The target is small ribosomal subunit protein eS19A from Drosophila melanogaster.

Target sequence: PGVTVKDIDQHAVTKAVAVFLKKTGKLKVPDQMDIVKTAKFKELAPYDPDWFYVRCASILRHLYHRSPAGVGSITKIYGGRKRNGVHPSHFCRAADGAARKALQALEHARLVEKHPDGGRKLSSIGQRDLDRIANQIVFKQRDAAKQTGPIVISK

Starting minibinder sequence: SYEEELQEIKEIMIEDIEFDAEEYEGEMAELLKKAVEILKKMSPDLLDENKELIEKFMILQQNSEYFLIYYGKIPIDPLREIQNKLLEIVEENQ

The two are predicted to dock like this:
Amino acid sequence: PGVTVKDIDQHAVTKAVAVFLKKTGKLKVPDQMDIVKTAKFKELAPYDPDWFYVRCASILRHLYHRSPAGVGSITKIYGGRKRNGVHPSHFCRAADGAARKALQALEHARLVEKHPDGGRKLSSIGQRDLDRIANQIVFKQRDAAKQTGPIVISK
Amino acid sequence: SYEEELQEIKEIMIEDIEFDAEEYEGEMAELLKKAVEILKKMSPDLLDENKELIEKFMILQQNSEYFLIYYGKIPIDPLREIQNKLLEIVEENQ
């Protein structure tokens, strides 16, 4: 499988989806997702609060690529795993809460829905939106590869 | 119990890392797969004792795609540095 080109296409989709999520305004960004604890983790975390949109976009992309045939670990992680007992507010909040809150926000936006067998899957609305965004990116990449001078269409 | 909660948190972290590892190739994919192996070897007590270091790793790992998209590079060196510290801790407690 082509590695470098495939990776570029994947991350371009993530970027486009993140921009889409931010502009539509349907996603409720949690206030307590404070990865910008700059005094403590400034070299490790982004200063831009848009990281949440990127995380949600990455989740949507992963669900998009994990079509019904071959749905694997994604259903384990995002399948509504129950958390019980003591919640260590100081321990691994980024690992536990970020993914769950991203899935909740995506469900509220109706881009993700619960799978009957457990876990989560892309809704029909989410599938259509991602198909459209992916096609737009592929179209733009083909136009850029065929550049022979001033690009009138991109203007 | 608290130990059961720490084990559950460990499993969630491993699944999150495995999720992201499938989307990368090369050094990043290898780093994330090794991180899974390291975490699997950590007892609940060891996990709790090193929670700040592990949290730093998870924050960087979860935001790596954001860094790639907006800054043009994955924070590989900081991730590897933390991973090496965690590996030493596991090896000293085997």
């Amino acid at each position: 499988p082509g590695v470098t080109v495939k990776d570029i296409d994947q991350h371009a989709v993530t970027k486009a989806v993140a921009v889409f999520l931010k502009k539509t305004g349907k996603l409720k960004v949690p206030d307590q997702m404070d990865i910008v604890k700059t005094a403590k983790f400034k070299e490790l975390a982004p200063y831009d609060p848009d990281w949440f949109y990127v995380r949600c976009a990455s989740i949507l992309r992963h669900l998009y690529h994990r079509s019904p045939a071959g749905v694997g670990s994604i259903t384990k992680i995002y399948g509504g795993r129950k958390r019980n007992g003591v919640h260590p507010s100081h321990f691994c909040r980024a690992a536990d809460g970020a993914a769950r809150k991203a899935l909740q926000a995506l469900e509220h936006a109706r881009l993700v829905e619960k799978h009957p067998d457990g876990g989560r899957k892309l809704s029909s609305i989410g599938q259509r939106d991602l198909d459209r965004i992916a096609n737009q990116i592929v179209f733009k990449q083909r136009d850029a590869a065929k550049q022979t001078g001033p690009i009138v269409i991109s203007k | 119990s608290y130990e059961e909660e720490l084990q559950e948190i460990k499993e969630i972290m491993i699944e999150d890392i495995e999720f992201d590892a499938e989307e990368y190739e090369g050094e990043m994919a290898e780093l994330l797969k090794k991180a899974v192996e390291i975490l699997k070897k950590m007892s609940p007590d060891l996990l709790d004792e090193n929670k700040e270091l592990i949290e730093k790793f998870m924050i960087l790992q979860q935001n790596s795609e954001y860094f790639l998209i907006y800054y043009g590079k994955i924070p590989i060196d900081p991730l590897r540095e933390i991973q090496n510290k965690l590996l030493e801790i596991v090896e000293e407690n085997q």

All structures and mutation effects here come from computational prediction, not from measurement.

## Trial 1: I9L/E22W/D48A/K51I

The I9L/E22W/D48A/K51I variant is predicted to perform on par with the starting design, our first template. In the binder's first helix, L9 keeps target F91 but exchanges its other partners for A95, while W22 replaces a salt bridge to target R66 with packing against H65 and R66. In the third helix, I51 meets target F91 as the lysine did, and position 48 stays off the interface. The binder shifts without a net gain, so the template is unchanged.

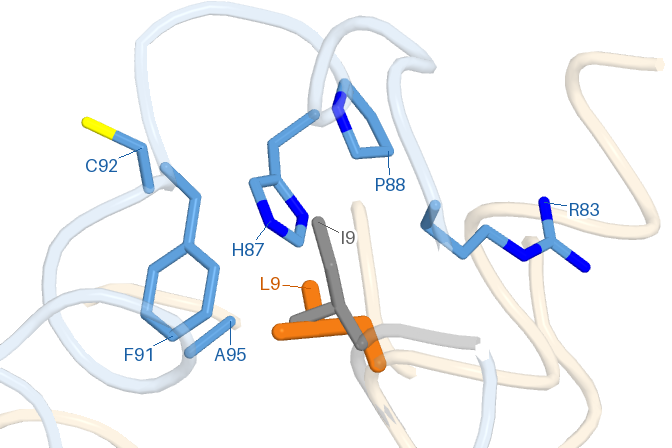
I9L near target P88, F91, C92 and A95, with the old side chain in gray, the new one in orange and target residues in blue. These views use one predicted model apiece and draw its polar contacts as dashes; only those that persist from model to model count as bonds in the text.

## Trial 2: E23L/L47H

E23L/L47H is neutral with respect to predicted affinity. Leucine cannot make binder E23's salt bridge to target R61 or its hydrogen bond to H62, and rests against target Q10 and H65 instead. Binder position 47 moves from target F91 to a hydrogen bond with H90. New contacts in the shifted pose may offset the losses. Neither mutation is kept.

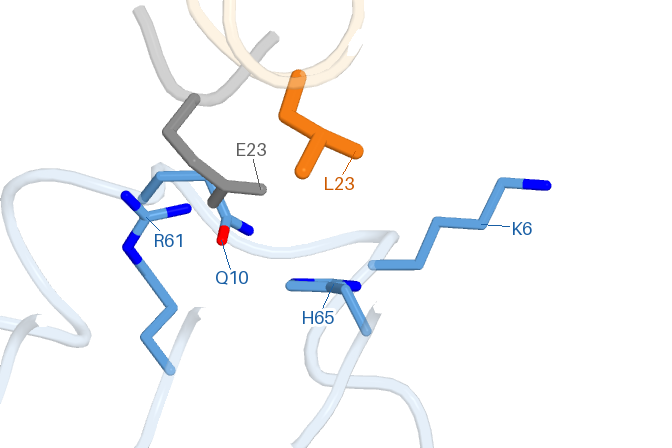
E23L near target Q10, R61 and H65, with the old binder overlaid on the new pose.

## Trial 3: E22Q/M58V/Q62I

For E22Q/M58V/Q62I, the computed binding verdict is neutral. Removing the charge at binder position 22 removes its salt bridge to target R66. As the binder shifts, V58 meets target C92 and I62 meets target R55, where the old side chains only grazed the surface. The template stays, and the bridge to R66, now lost twice without a net penalty, looks dispensable in this design.

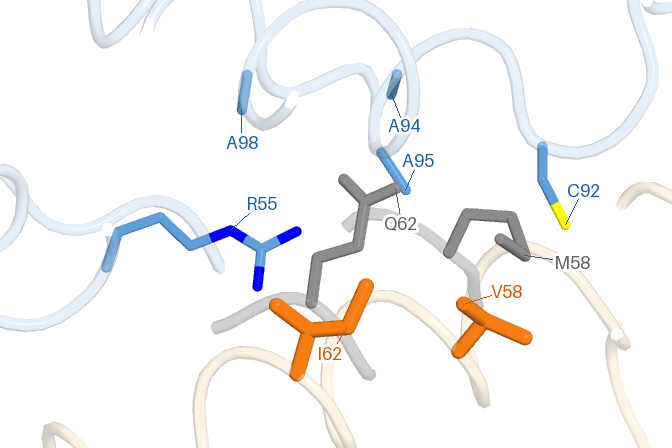
Q62I and M58V near target R55, C92 and A95.

## Trial 4: E23D/Y24F/N63R

The short version for E23D/Y24F/N63R: much better predicted binding. Aspartate is one methylene shorter than glutamate but has the same charge. Binder D23 retains the links to target R61 and H62, and adds a hydrogen bond to S58 and a backbone hydrogen bond to H11. Binder F24 makes no lasting contact, and R63 keeps the asparagine's packing on target W51 while losing P46.

The shorter acid plausibly fits this polar, basic site better, although the three effects cannot be separated. This variant becomes the template.

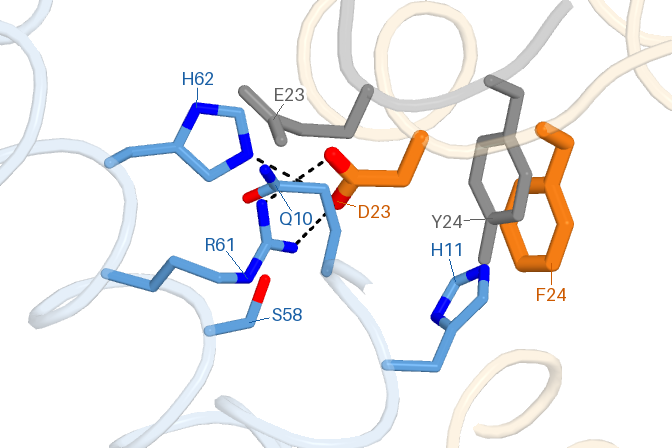
E23D and Y24F near target H11, S58, R61 and H62.

## Trial 5: E55A/D77E

E55A/D77E is expected to leave complex formation unaffected. Binder E55 lies against target C92 and A94, whereas alanine only brushes I35 and A94. Position 77, in the binder's fourth helix, has no stable partner with either acid. The glutamate's packing seems to contribute little, and the template is retained.

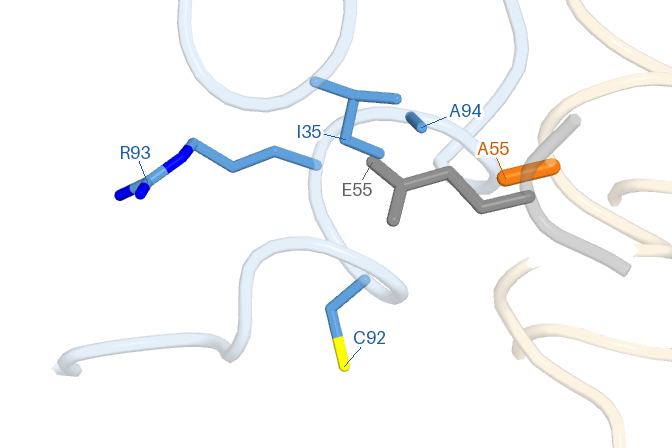
E55A near target I35, C92 and A94.

## Trial 6: I12V/E18K/E55A/L68K

After I12V/E18K/E55A/L68K, the binder is predicted to hold the target more tightly than the template does. Binder I12 hardly reaches target A95 and D96, but the smaller valine settles against I77 and D96. Binder K18 makes no contact, A55 makes only marginal ones, and K68 lies on target H11 as the leucine did.

Since E55A brought no gain in trial 5, the valine's fit or the binder's reduced negative charge may matter more than that mutation alone. All four mutations enter the template.

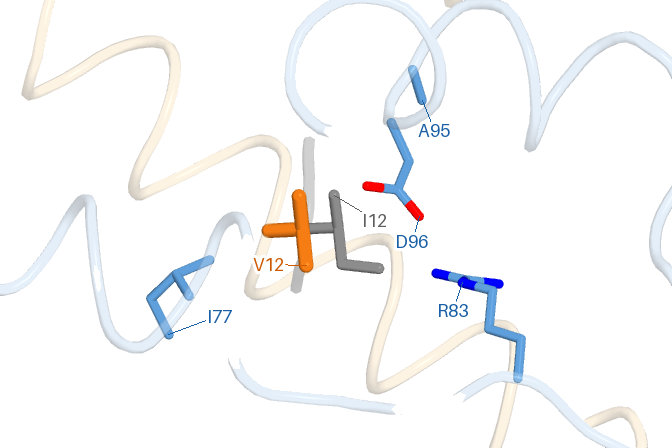
I12V near target I77, A95 and D96.

## Trial 7: F19W/R63I

The F19W/R63I variant is predicted to perform worse than the template. Binder F19 nestles among target R55, S58, I59, H62 and I74. Tryptophan gains a backbone hydrogen bond to H62 but loses R55 and S58, suggesting that its larger ring sits less well in this pocket. Binder position 63 also trades target W51 for P46. Either change could be responsible, and both are dropped.

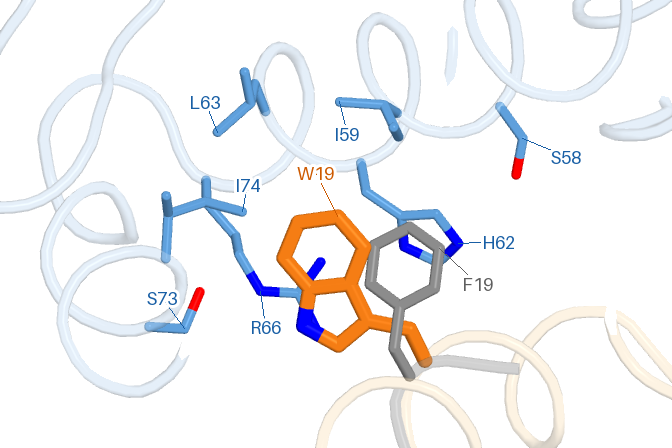
F19W near target S58, I59, H62 and I74.

## Trial 8: V12E/D23E/Q62E/R63Q

V12E/D23E/Q62E/R63Q greatly reduces predicted affinity. The binder shifts, and its lengthened acid at position 23 loses target R61 and H62. Binder E12 leaves target I77 and D96 for a salt bridge with K76, while E62 exchanges a hydrogen bond to the backbone of target A95 for a bridge with R55. Binder Q63 keeps target W51 and bonds to the L44 backbone.

New salt bridges do not guarantee improvement, perhaps because here they come at the expense of an established network. The variant is discarded.

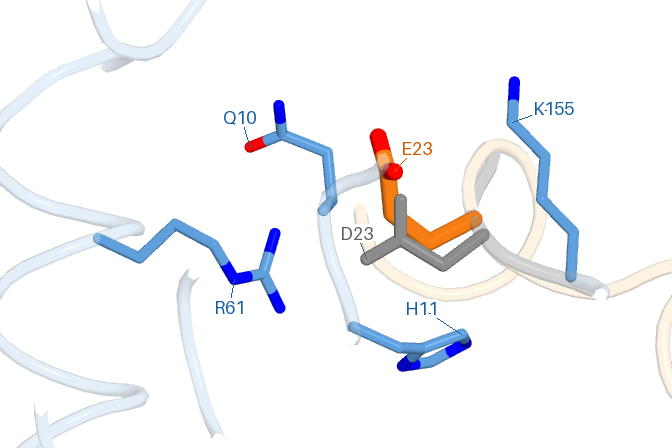
D23E near target Q10, H11 and R61, with the old binder overlaid on the new pose.

## Trial 9: F19W/R63Y

For F19W/R63Y, the computed binding verdict is unfavorable. Binder Y63 keeps target W51, adds V36 and F41, and hydrogen-bonds to the D48 backbone. Binder W19, however, reaches target R66 while losing R55, S58 and I59. Poorer filling of that pocket may outweigh the tyrosine's gains. The template stands.

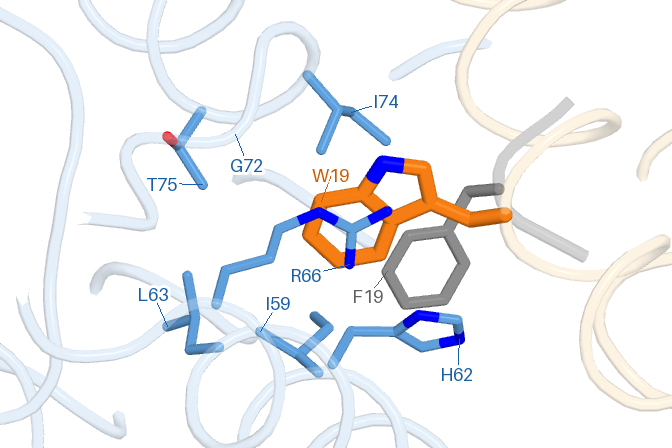
F19W near target I59, H62, R66 and I74.

## Trial 10: F19W/K56L/R63K

The short version for F19W/K56L/R63K: weaker predicted binding. Binder L56 keeps target F41 and adds V36, and K63 keeps target W51 and adds a salt bridge to D34. Yet W19 again gives up target R55, S58 and I59. As the mutation shared by three setbacks, tryptophan is the leading suspect, though each also replaces binder R63. Nothing is carried forward.

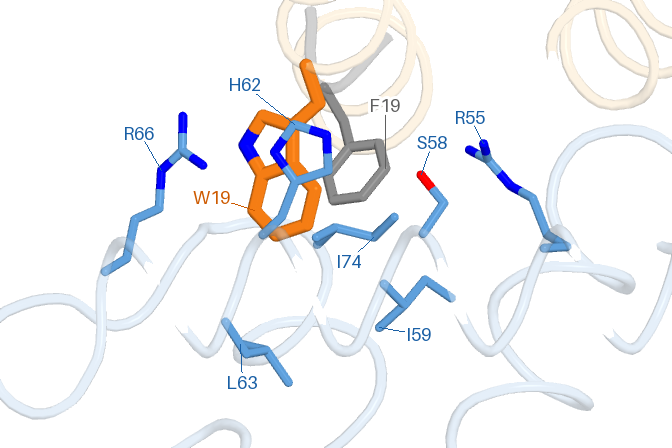
F19W near target R55, S58, I59, H62 and R66.

## Trial 11: D20Y/F24T

D20Y/F24T is expected to have little effect on complex formation. Tyrosine removes binder D20's salt bridge and only skims target R55, while T24, in a binder loop, loses a faint contact with target H11. The bridge may be expendable because binder D16 can also pair with R55. The template is unchanged.

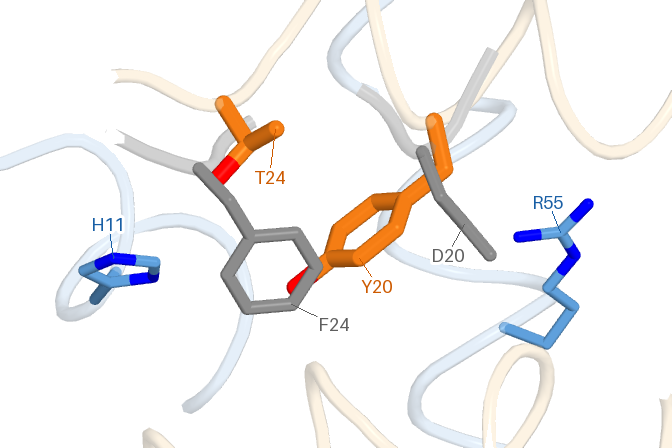
D20Y and F24T near target H11 and R55.

## Trial 12: E49K/I74P

After E49K/I74P, the modelled binder grips the target more tightly than the template does. Neither position has a stable target contact before or after, so contacts do not explain the gain. Proline might stiffen the binder loop at position 74, or the charge reversal in the third helix might act at a distance, but both ideas are conjecture. The pair joins the template.

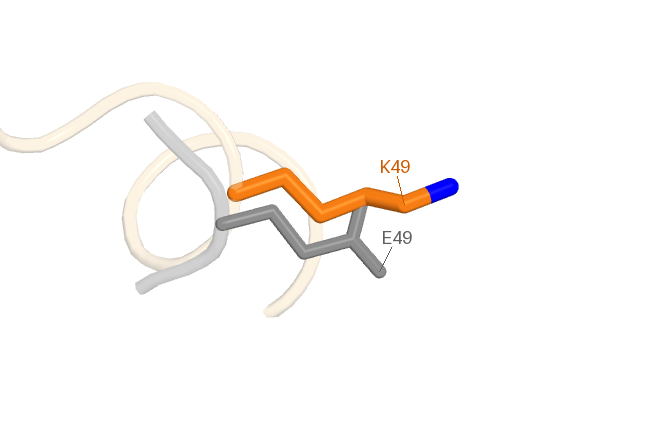
E49K, with no target residue close enough to be drawn.

## Trial 13: A55F/I69A

The A55F/I69A variant is predicted to perform worse than the template. Binder position 55 trades target F41 for a broader patch made of D34, I35, F91 and A94. Meanwhile, trimming binder I69 to alanine loses target H11 and T14, leaving only K15. The isoleucine's bulk may be needed there, or the phenylalanine may disturb neighboring packing. Both mutations are rejected.

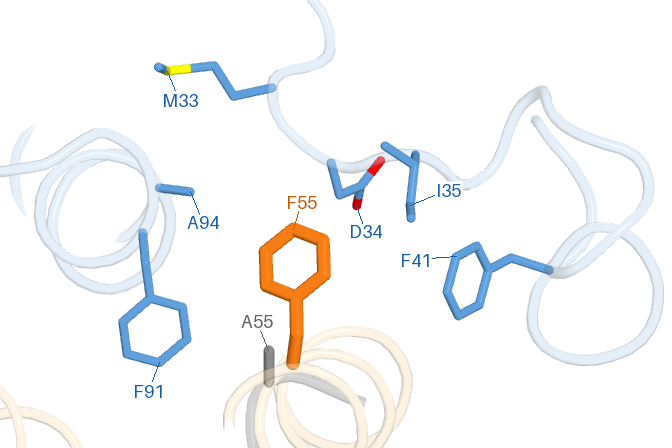
A55F near target D34, I35, F41, F91 and A94.

## Trial 14: Y2R/D16E/M58I/R63K

Y2R/D16E/M58I/R63K is neutral with respect to predicted affinity. Binder R2 gains a hydrogen bond to target S89. Binder E16 preserves the aspartate's contacts with target R55 and I74 while reaching Y78 and A99. Position 58 remains peripheral, and binder K63 keeps target W51 and adds A45. The extra contacts bring no evident benefit, so the template stays.

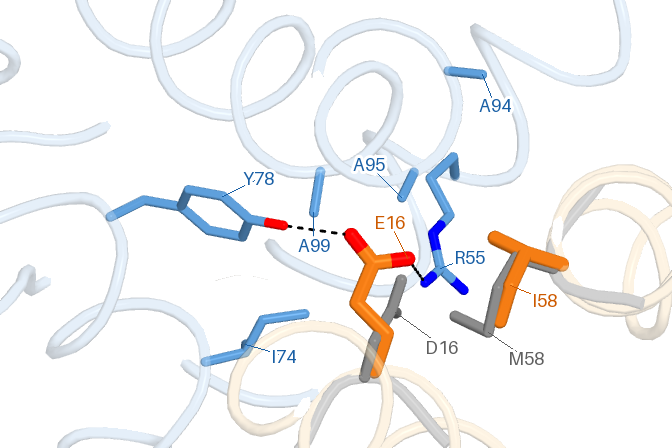
D16E and M58I near target R55, I74, Y78, A95 and A99.

## Trial 15: D16E/K49E/R63K/K68I

For D16E/K49E/R63K/K68I, the computed binding verdict is unfavorable. Binder E16, K63 and I68 retain their respective target partners R55, W51 and H11, and position 49 still has none. Elsewhere, binder F19 slips away from target R55 and S58.

Because D16E and R63K were tolerated in trial 14, suspicion falls on K49E and K68I. Each removes a lysine acquired in an earlier improvement, which hints at a role for charge without establishing one. The template is retained.

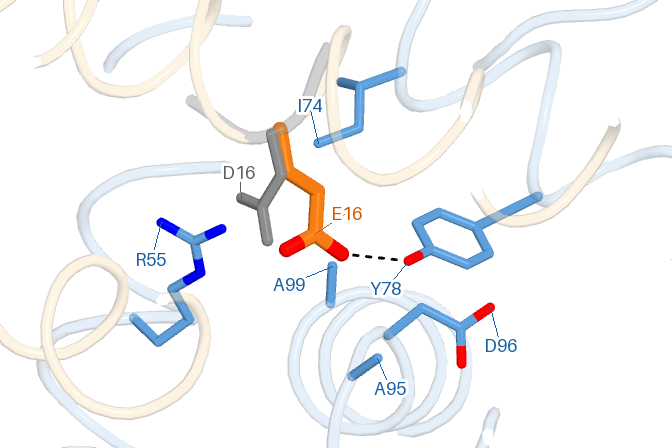
D16E near target R55, I74, Y78 and A99.

## Trial 16: L6V/F19Y/L60W

The short version for L6V/F19Y/L60W: worse predicted binding. Binder Y19 stays in the phenylalanine's pocket and adds hydrogen bonds to target S58 and I59. Binder W60 keeps target L44, bonds to its backbone and reaches A45, while V6 loses a slight touch on target F91.

These local contacts do not explain the decline. Burying a hydroxyl may be costly, as may losses along the third helix, where binder I54, Q62 and Y70 release target F91, A94 and K15, respectively. The mutations are dropped.

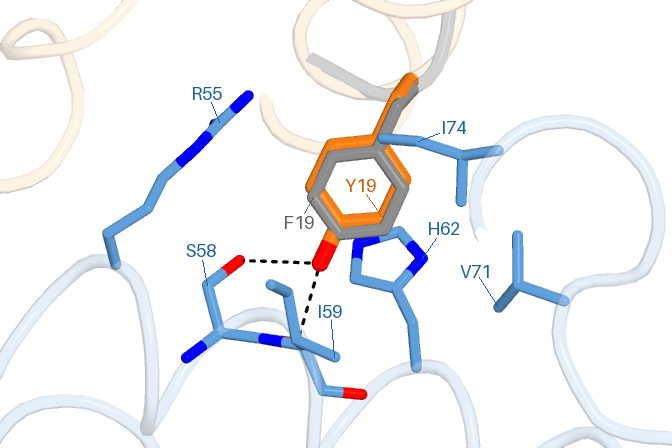
F19Y near target R55, S58, I59, H62 and I74.

## Trial 17: E5M/K68F

E5M/K68F is expected to leave complex formation unaffected. Binder position 5 exchanges a hydrogen bond to target H87 for packing against V86 and C92, and F68 takes over the lysine's contact with target H11. Both sites appear tolerant, so a positive charge at binder position 68 is probably not essential. The template stands.

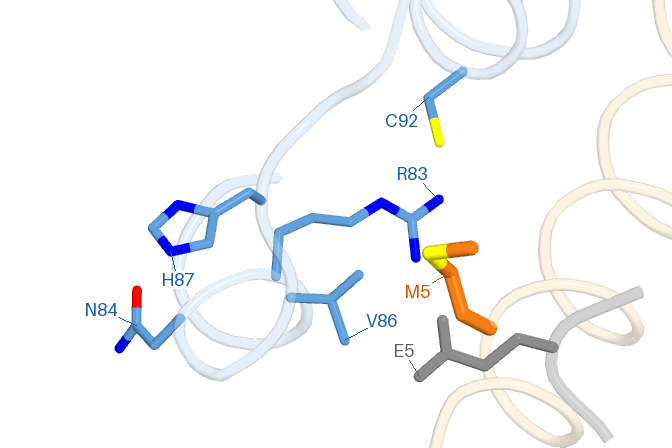
E5M near target V86, H87 and C92.

## Trial 18: D23E/Q61W/R63I/K68I

After D23E/Q61W/R63I/K68I, the binder is predicted to hold the target far more loosely than the template does. Binder E23 abandons the aspartate's bonds to target H11, S58, R61 and H62, merely resting on H62 and pairing with R66. Binder W61 loses a glancing contact with target R55, while I63 and I68 keep target W51 and H11.

As in trial 8, the longer acid accompanies a shifted pose, a lost bridge to R61 and a large decline. This points to side-chain length at position 23, although both trials also replace binder R63. The variant is discarded.

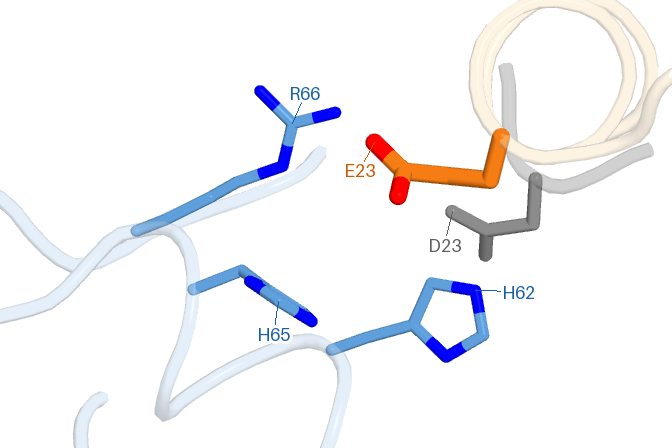
D23E near target H62, H65 and R66, with the old binder overlaid on the new pose.

## Trial 19: F19W/R63Y

On the current template, the F19W/R63Y variant is again predicted to perform worse. Binder Y63 keeps its packing on target W51 and adds hydrogen bonds to Q32 and W51. Binder W19 spreads toward target R66 and T75 but, as in every F19W variant, loses R55 and S58. The template is kept.

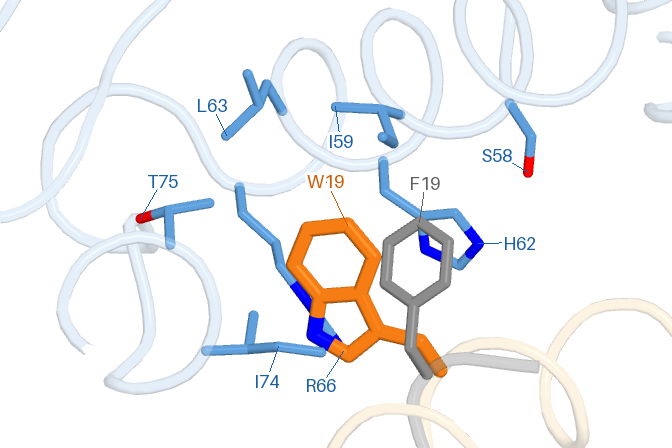
F19W near target S58, I59, H62, R66 and T75.

## The resulting design

The best design is the template from trial 12, which carries I12V/E18K/E23D/Y24F/E49K/E55A/N63R/L68K/I74P. It is predicted to bind far better than the starting design, and its interface is modelled with confidence.

Final sequence: SYEEELQEIKEVMIEDIKFDAEDFEGEMAELLKKAVEILKKMSPDLLDKNKELIAKFMILQQRSEYFKIYYGKPPIDPLREIQNKLLEIVEENQ

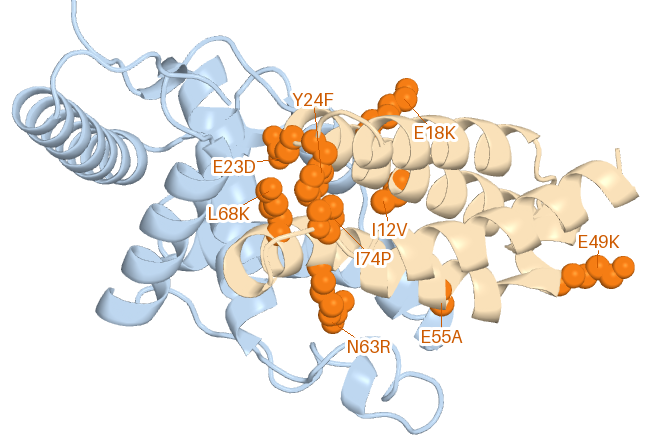
The final complex, with the target in pale blue, the binder in pale orange and side chains that differ from the start as orange spheres.

## What this target wants

On the binder's first helix, the predictions favor a short acid at position 23, where aspartate links target H11, S58, R61 and H62. They also favor phenylalanine at position 19, in the pocket lined by target R55, S58, I59, H62 and I74. Binder D16, D20 and E22 pair with target R55 and R66, though the bridges from positions 20 and 22 appear replaceable. Nonpolar binder residues I9, V12 and M13 cover target I77, Y78, F91 and A95.

On the third helix, the favored design places I59 and L60 against target L44, R63 and Y66 against target W51, and the branched I69 across target H11, T14 and K15. Binder E65 supplies another acid for target R61. Positions 59, 65 and 66 are never varied, so their importance is inferred from contacts alone. Away from the interface, binder K49 and P74 are favored as a pair.

The predictions argue against lengthening D23 to glutamate, enlarging F19 to tryptophan or tyrosine, and combining a bulky residue 55 with a trimmed residue 69. Each of these lessons comes from grouped mutations, but together they favor preserving the fit around target S58, R61 and H62 over simply adding contacts.